# Minibinder design review: an Actinomycetota carrier domain-containing protein

The target is a carrier domain-containing protein from Actinomycetota, possibly a single domain of it.

Target sequence: MTDRIPSPSDKQADDVVSMLLAAIAEVAPELEPELADLDHDIDFWIELQLDSMDHLAVMTQLCEQTGREIPERDYPRLTTVNALRGYLTSEIT

Starting binder: MKELVEKFIDYLKNLDDDQKYYWIFQFKFDAANEDDEEIREIYISIIEAIENLNKDSEKALETILKNAPKLRELKREKRKEKRKQ

Folding the sequences together gives this model.
Amino acid sequence: MTDRIPSPSDKQADDVVSMLLAAIAEVAPELEPELADLDHDIDFWIELQLDSMDHLAVMTQLCEQTGREIPERDYPRLTTVNALRGYLTSEIT
Amino acid sequence: MKELVEKFIDYLKNLDDDQKYYWIFQFKFDAANEDDEEIREIYISIIEAIENLNKDSEKALETILKNAPKLRELKREKRKEKRKQ
Repeated sequence: MTDRIPSPSDKQADDVVSMLLAAIAEVAPELEPELADLDHDIDFWIELQLDSMDHLAVMTQLCEQTGREIPERDYPRLTTVNALRGYLTSEIT
Repeated sequence: MKELVEKFIDYLKNLDDDQKYYWIFQFKFDAANEDDEEIREIYISIIEAIENLNKDSEKALETILKNAPKLRELKREKRKEKRKQ
């Protein structure tokens, strides 16, 4: 019987989502009230009308906050909150 | 705010050609889909600046520094208008 205690990766996943939403709110503060109800499986770049300048700012801040590097070739796969959460908590790089 | 702009500039100074092409395409897509002419012109200015980073990096970065805050202001106003109902 193994313990089912939350692992460090579970807490890291919650932190990643919080960091992403905080980065979006810093880039576009007027959107903050909408973030609590944001669907984590939709393309939030489109839903929130974030352009390429916003995209760059959000990703730069997220990479700095997580200490991770995300190559631009991966950005087309990282369009939802859940995709970014999975990518940034993955141990496979 | 000032620190974020400096990080953006530092990122741009270190782009390789593949990264430049990536962002040039992204901003071209934004420009093609933008109906506000003032915003579209700023996207075009940013594209030209990225294209010239190798040739005259100081002028290119100065152009981006000048236009990025204006773009942010205009986009924030447009988003506020749409969400106001």

All structures and outcomes here are computed rather than measured, and real binding may differ.

## Round 1

With Leu65Ser/Arg76Glu/Lys80Leu/Glu81Arg in place, the binder was predicted to bind about as well as the starting design, which remained the current lead. Binder position 76 exchanged a salt bridge with target Glu30 for a like-charge pairing, while Leu80 still touched that glutamate. Positions 65 and 81 made no steady contact. The tolerated charge reversal suggests that this salt bridge was dispensable.

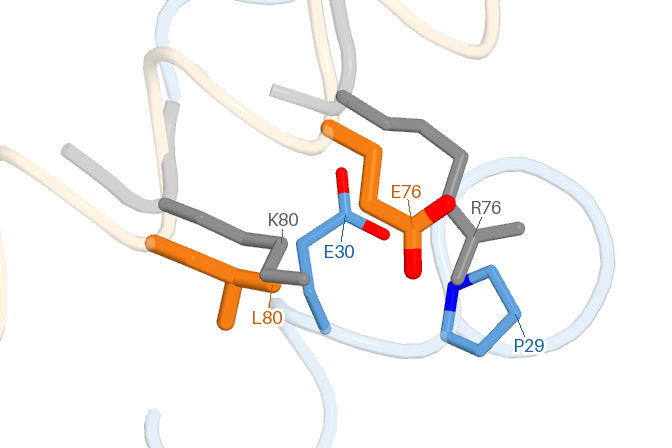
Arg76Glu/Lys80Leu beside target Pro29 and Glu30, with old side chains in gray, new ones in orange and target residues in blue. Dashes in these pictures mark polar contacts in a single prediction; a bond that most other predictions lack is treated as absent in the text.

## Round 2

Tyr11Lys was a predicted improvement and became the current lead. In the binder's first helix, lysine kept tyrosine's contact with target Leu56 and replaced its hydrogen bond to target Glu72 with a salt bridge. Binder Trp23 also gained a hydrogen bond to Glu72. Better pairing with this acidic residue probably explained the gain.

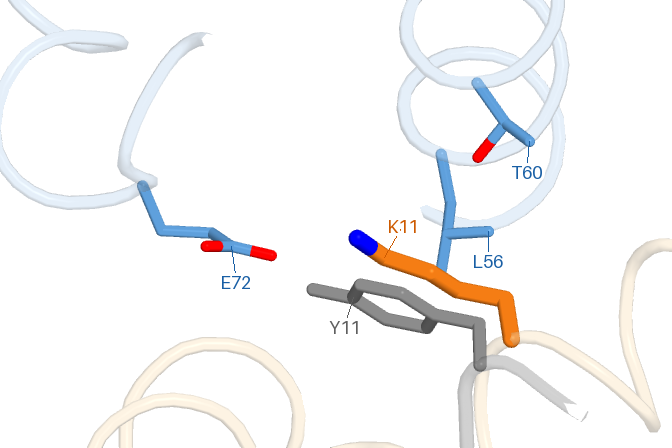
Tyr11Lys with target Leu56, Thr60 and Glu72.

## Round 3

With Leu4Ile/Leu15Lys/Leu71Glu/Arg83Asp in place, predicted binding fell, and the current lead stood. The binder's Glu71 brought negative charge near target Asp51 and Asp54, and its Asp83 faced target Glu34, where arginine had formed a salt bridge. Ile4 moved from target Val27 to Ala57 and Thr60, and Lys15 made no steady contact. Repulsion was a likely cause, though no substitution was isolated.

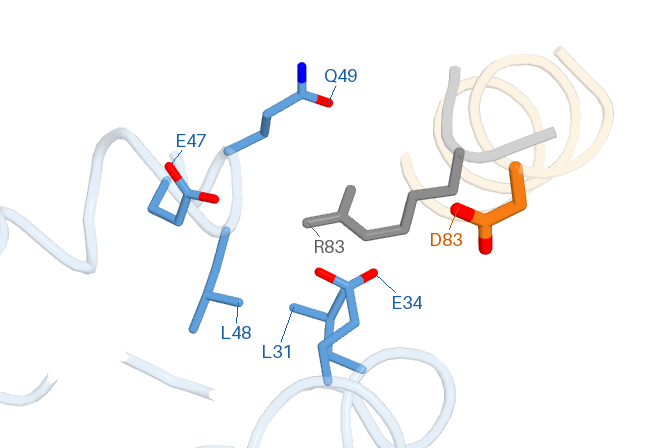
Arg83Asp with target Leu31, Glu34 and Gln49.

## Round 4

Under Tyr22Glu/Phe27Trp/Asp30Glu/Arg72Glu, the interaction was predicted to be disfavoured, so the variant was dropped. Binder position 22 lost target Glu72 and Tyr75, and binder position 72 lost its hydrogen bonds to the backbone of target Glu26 and Val27. The binder's Trp27 reached further, to target Leu56, and its Glu30 kept the hydrogen bonds to target Ser52. The losses may have outweighed the larger ring's added contact.

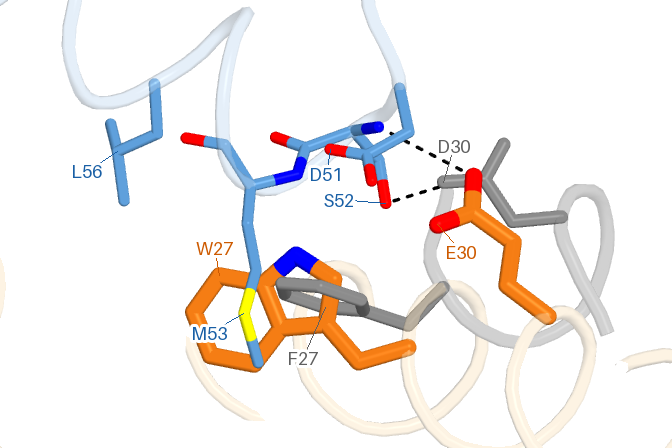
Phe27Trp/Asp30Glu with target Asp51, Ser52, Met53 and Leu56.

## Round 5

The computed effect of Leu15Met was neutral, and it was not adopted. In this binder loop, leucine had only grazed target Glu72 and methionine made no steady contact, so little was apparently at stake.

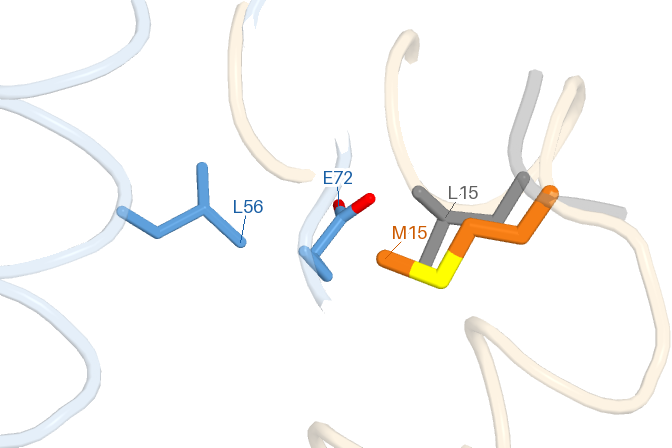
Leu15Met with target Leu56 and Glu72.

## Round 6

Predicted affinity for Lys11Arg was compromised, and lysine stayed. Arginine kept the salt bridge to target Glu72, but left Leu56 for Thr60 and a hydrogen bond to Tyr75. Binder Trp23 lost contact with target Ser52, and binder Tyr43 no longer lay against target Asp51. Charge alone was evidently insufficient, and the bulkier group may have unsettled the fit.

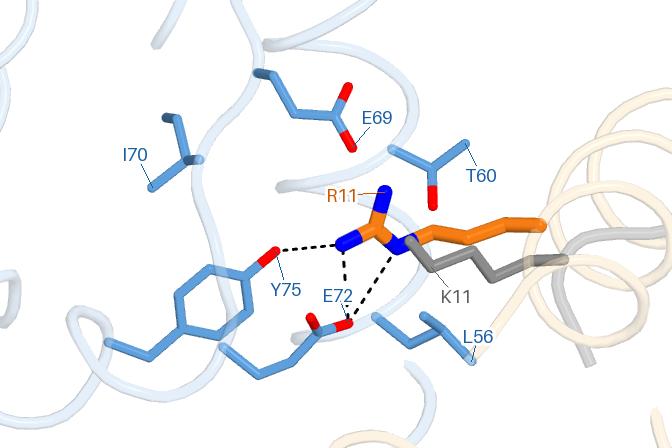
Lys11Arg with target Leu56, Thr60, Glu72 and Tyr75.

## Round 7

With Phe27Met/Lys75Leu, the binder was predicted to bind far worse, and neither was kept. Phenylalanine in the second helix had rested against target Ser52 and Met53, which methionine scarcely reached. Binder Leu75 still touched target Asp51, but hydrogen bonds from binder Gln26 to Ser52 and binder Tyr43 to Asp51 disappeared. Losing the rigid ring may have loosened this patch, although the leucine could have contributed.

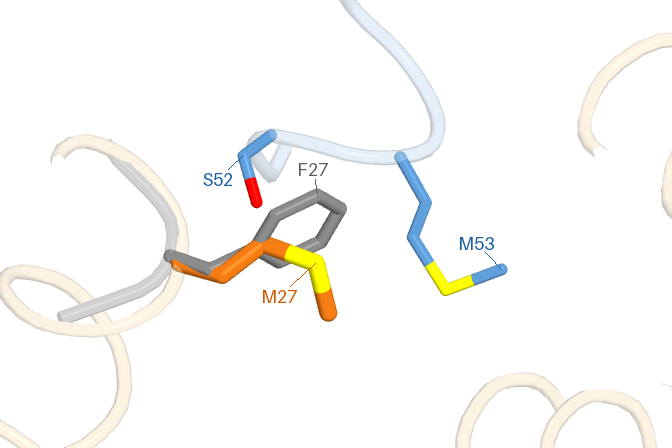
Phe27Met with target Ser52 and Met53.

## Round 8

Leu15Pro/Ile64Leu amounted to a predicted improvement and became the current lead. Neither new residue touched the target steadily. Elsewhere, binder Leu4 gained target Leu56 and Thr60, and binder Ala68 gained target Met53, while a few contacts lapsed, including the Arg76 salt bridge to target Glu30. A stiffer loop or adjusted helix packing might have helped, but the contacts did not establish a cause.

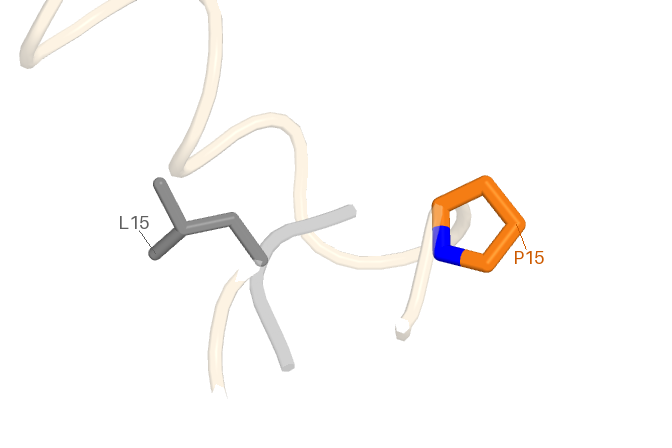
Leu15Pro, with the old binder laid onto the new pose and no target residue close enough to draw.

## Round 9

With Gln19Leu/Tyr22His/Phe27Tyr/Arg79Met in place, predicted binding fell sharply, and the current lead was retained. Binder positions 19 and 22 both lost target Glu72, and Met79 could not make arginine's salt bridges to target Glu30 and Asp54. Binder Tyr27 hydrogen-bonded to target Asp51 and left Ser52. The binder adopted a different pose, perhaps because several anchors changed at once.

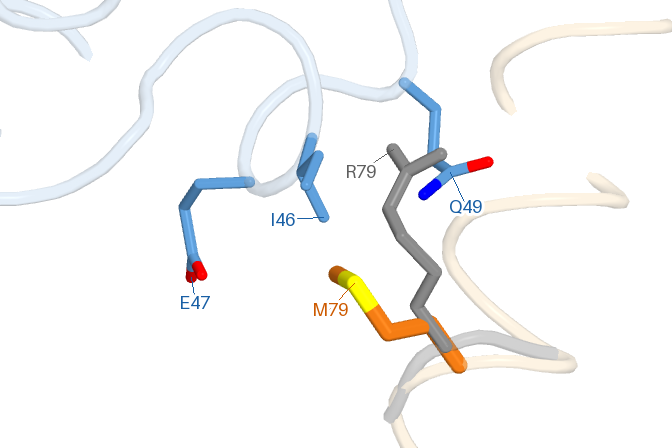
Arg79Met with target Ile46, Glu47 and Gln49, the old binder laid onto the new pose.

## Round 10

Under Tyr22Lys/Arg79Met/Lys80Arg/Arg83Tyr, the modelled interaction was disfavoured, and the set was discarded. The binder's Lys22 lost the contact with target Tyr75, and its Arg80 only brushed target Glu30. Binder Met79 and Tyr83 kept some packing but gave up salt bridges to target Glu30, Asp54 and Glu34. Nonpolar contact seemed a poor replacement for charge pairing here.

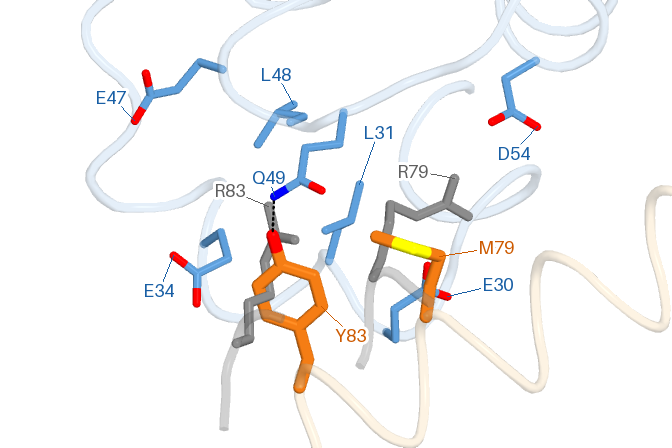
Arg79Met/Arg83Tyr with target Glu30, Leu31, Glu34, Gln49 and Asp54.

## Round 11

The computed effect of Gln19Arg/Ile42Val was unfavourable, leaving the current lead unchanged. Binder Arg19 turned glutamine's hydrogen bond with target Glu72 into a salt bridge, and position 42 in the third helix stayed out of contact. These contacts did not explain the decline. The smaller valine may have weakened the binder's own packing.

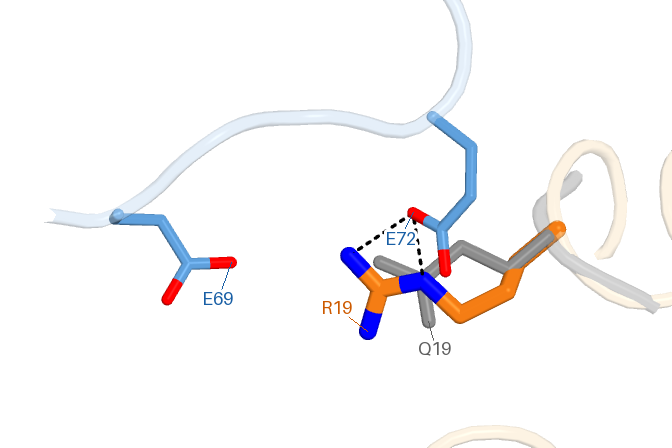
Gln19Arg with target Glu69 and Glu72.

## Round 12

Predicted affinity for Tyr43Arg/Leu71Phe/Arg79Tyr/Arg83His was severely compromised, and nothing was carried forward. Binder Arg43 formed a salt bridge with target Asp51, and Phe71 still met target Met53. However, binder Tyr79 retained only target Leu31, His83 lost steady contact, and the pose shifted. As in round 10, removing both fourth-helix arginines was a likely cost.

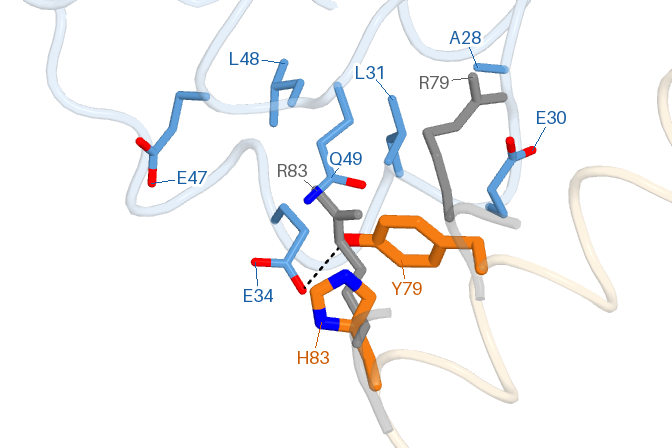
Arg79Tyr/Arg83His with target Glu30, Leu31, Glu34 and Gln49.

## Round 13

With Met1Ser/Lys7Glu/Lys75Met/Arg76Phe, the binder was expected to bind about the same, so the current lead stayed. Binder Glu7 faced target Glu64 in place of a salt bridge, Met75 only skimmed target Asp51, and Ser1 made no steady contact. Phe76 lost arginine's hydrogen bonds to the backbone of target Glu26 and Val27. Binder Arg72 may have compensated by bonding to that Val27 backbone and pairing with target Glu30.

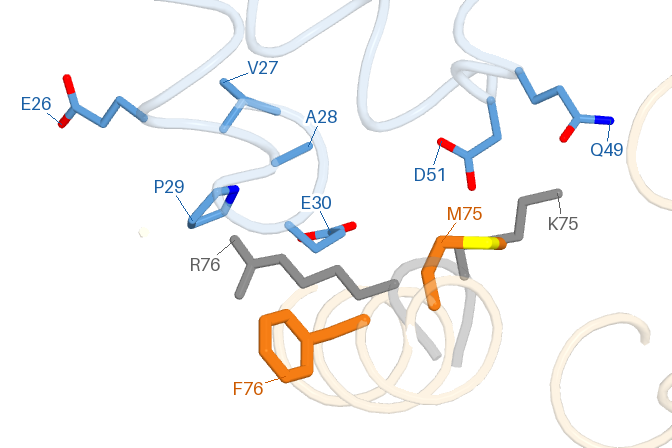
Arg76Phe/Lys75Met with target Glu26, Val27, Glu30 and Asp51.

## Round 14

Phe27Gln was a predicted setback and was not kept. Glutamine hardly reached target Ser52 and Met53, while binder Gln26 lost its backbone hydrogen bond to Ser52 and binder Ala68 lost Met53. This lone substitution suggested that the phenyl ring both filled the site and supported neighbouring contacts.

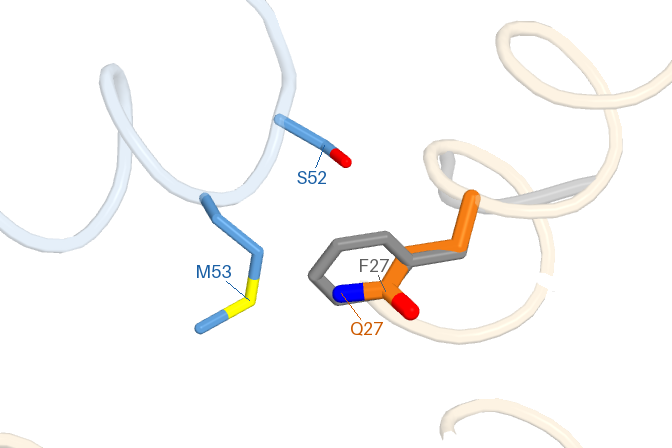
Phe27Gln with target Ser52 and Met53.

## Round 15

With Phe8Ile/Phe27Met in place, predicted binding fell, and both phenylalanines stayed. Binder Ile8 added target Ala57 and Thr60 to its Leu56 contact, but binder Leu4 lost Leu56 and Ala57. Binder Met27 reached target Ser52 and Met53 this time, yet Trp23 again lost Ser52. Shape may have mattered more than hydrophobicity, though either substitution could have been responsible.

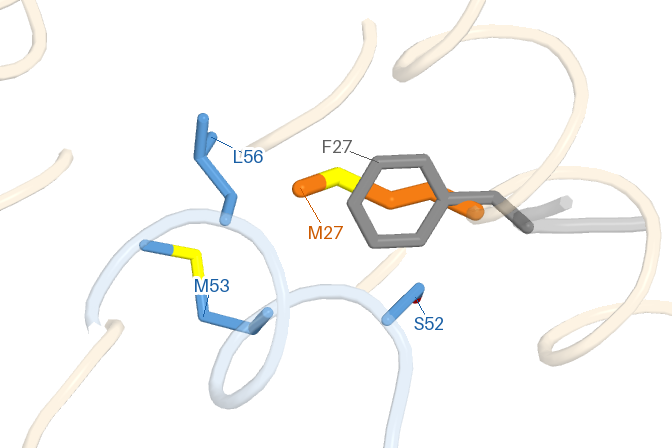
Phe27Met with target Ser52, Met53 and Leu56.

## Round 16

Under Gln19Arg/Ala49Gly/Lys75Met/Lys84Leu, the interaction was predicted to be favoured, and this became the current lead. Binder Arg19 formed a salt bridge with target Glu72, Met75 kept lysine's contact with target Asp51, and Gly49 and Leu84 made no steady contact. The same bridge had accompanied a decline in round 11, and Met75 had been part of a neutral set in round 13, so neither could be credited alone.

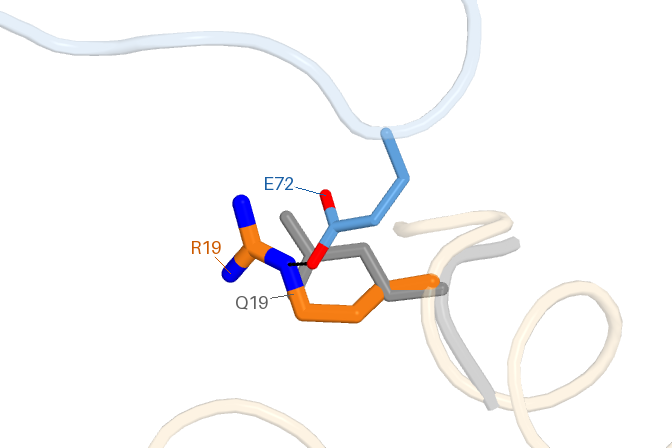
Gln19Arg with target Glu72.

## Final design

The round 16 design was the best overall, carrying Tyr11Lys/Leu15Pro/Gln19Arg/Ala49Gly/Ile64Leu/Lys75Met/Lys84Leu. It was predicted to bind far better than the start, with a confidently modelled interface.

Final sequence: MKELVEKFIDKLKNPDDDRKYYWIFQFKFDAANEDDEEIREIYISIIEGIENLNKDSEKALETLLKNAPKLRELMREKRKEKRLQ

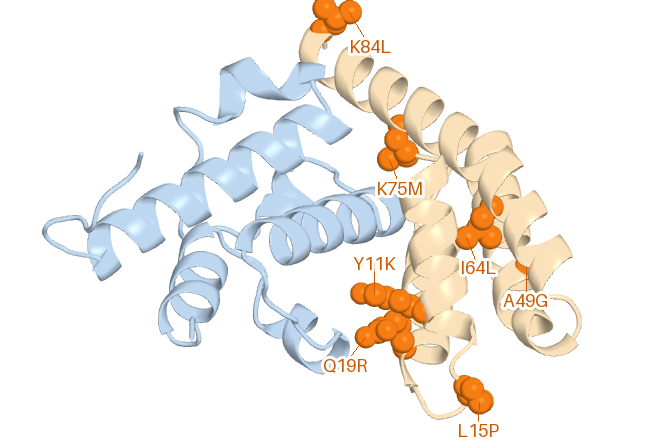
The final complex, with the target in pale blue, the binder in pale orange and side chains that differ from the start as orange spheres.

## What the target wants

The predictions favoured an aromatic and aliphatic centre over target Ser52, Met53 and Leu56, supplied by binder Leu4, Phe8, Trp23, Phe27 and Leu71. Every variant replacing Phe27 fared worse, although only glutamine was tested alone. Binder Gln26 and Asp30 hydrogen-bonded to target Ser52, and binder Tyr43 to target Asp51.

Around that centre, they favoured positive charge against the acidic surface: binder Arg79 for target Glu30 and Asp54, and Arg83 for target Glu34. Near target Glu72 and Tyr75, the best design used Arg19, Tyr22 and Trp23. Lysine was preferred to tyrosine or arginine at binder position 11, although it had no steady contact in the final model. Binder positions 7, 76 and 80 appeared more tolerant.

The changes to avoid, judged mostly from combined substitutions, were replacing Phe27 or Tyr22, removing Arg79 or Arg83, and adding acids at binder positions 71, 72 or 83. A new salt bridge did not by itself ensure better predicted binding.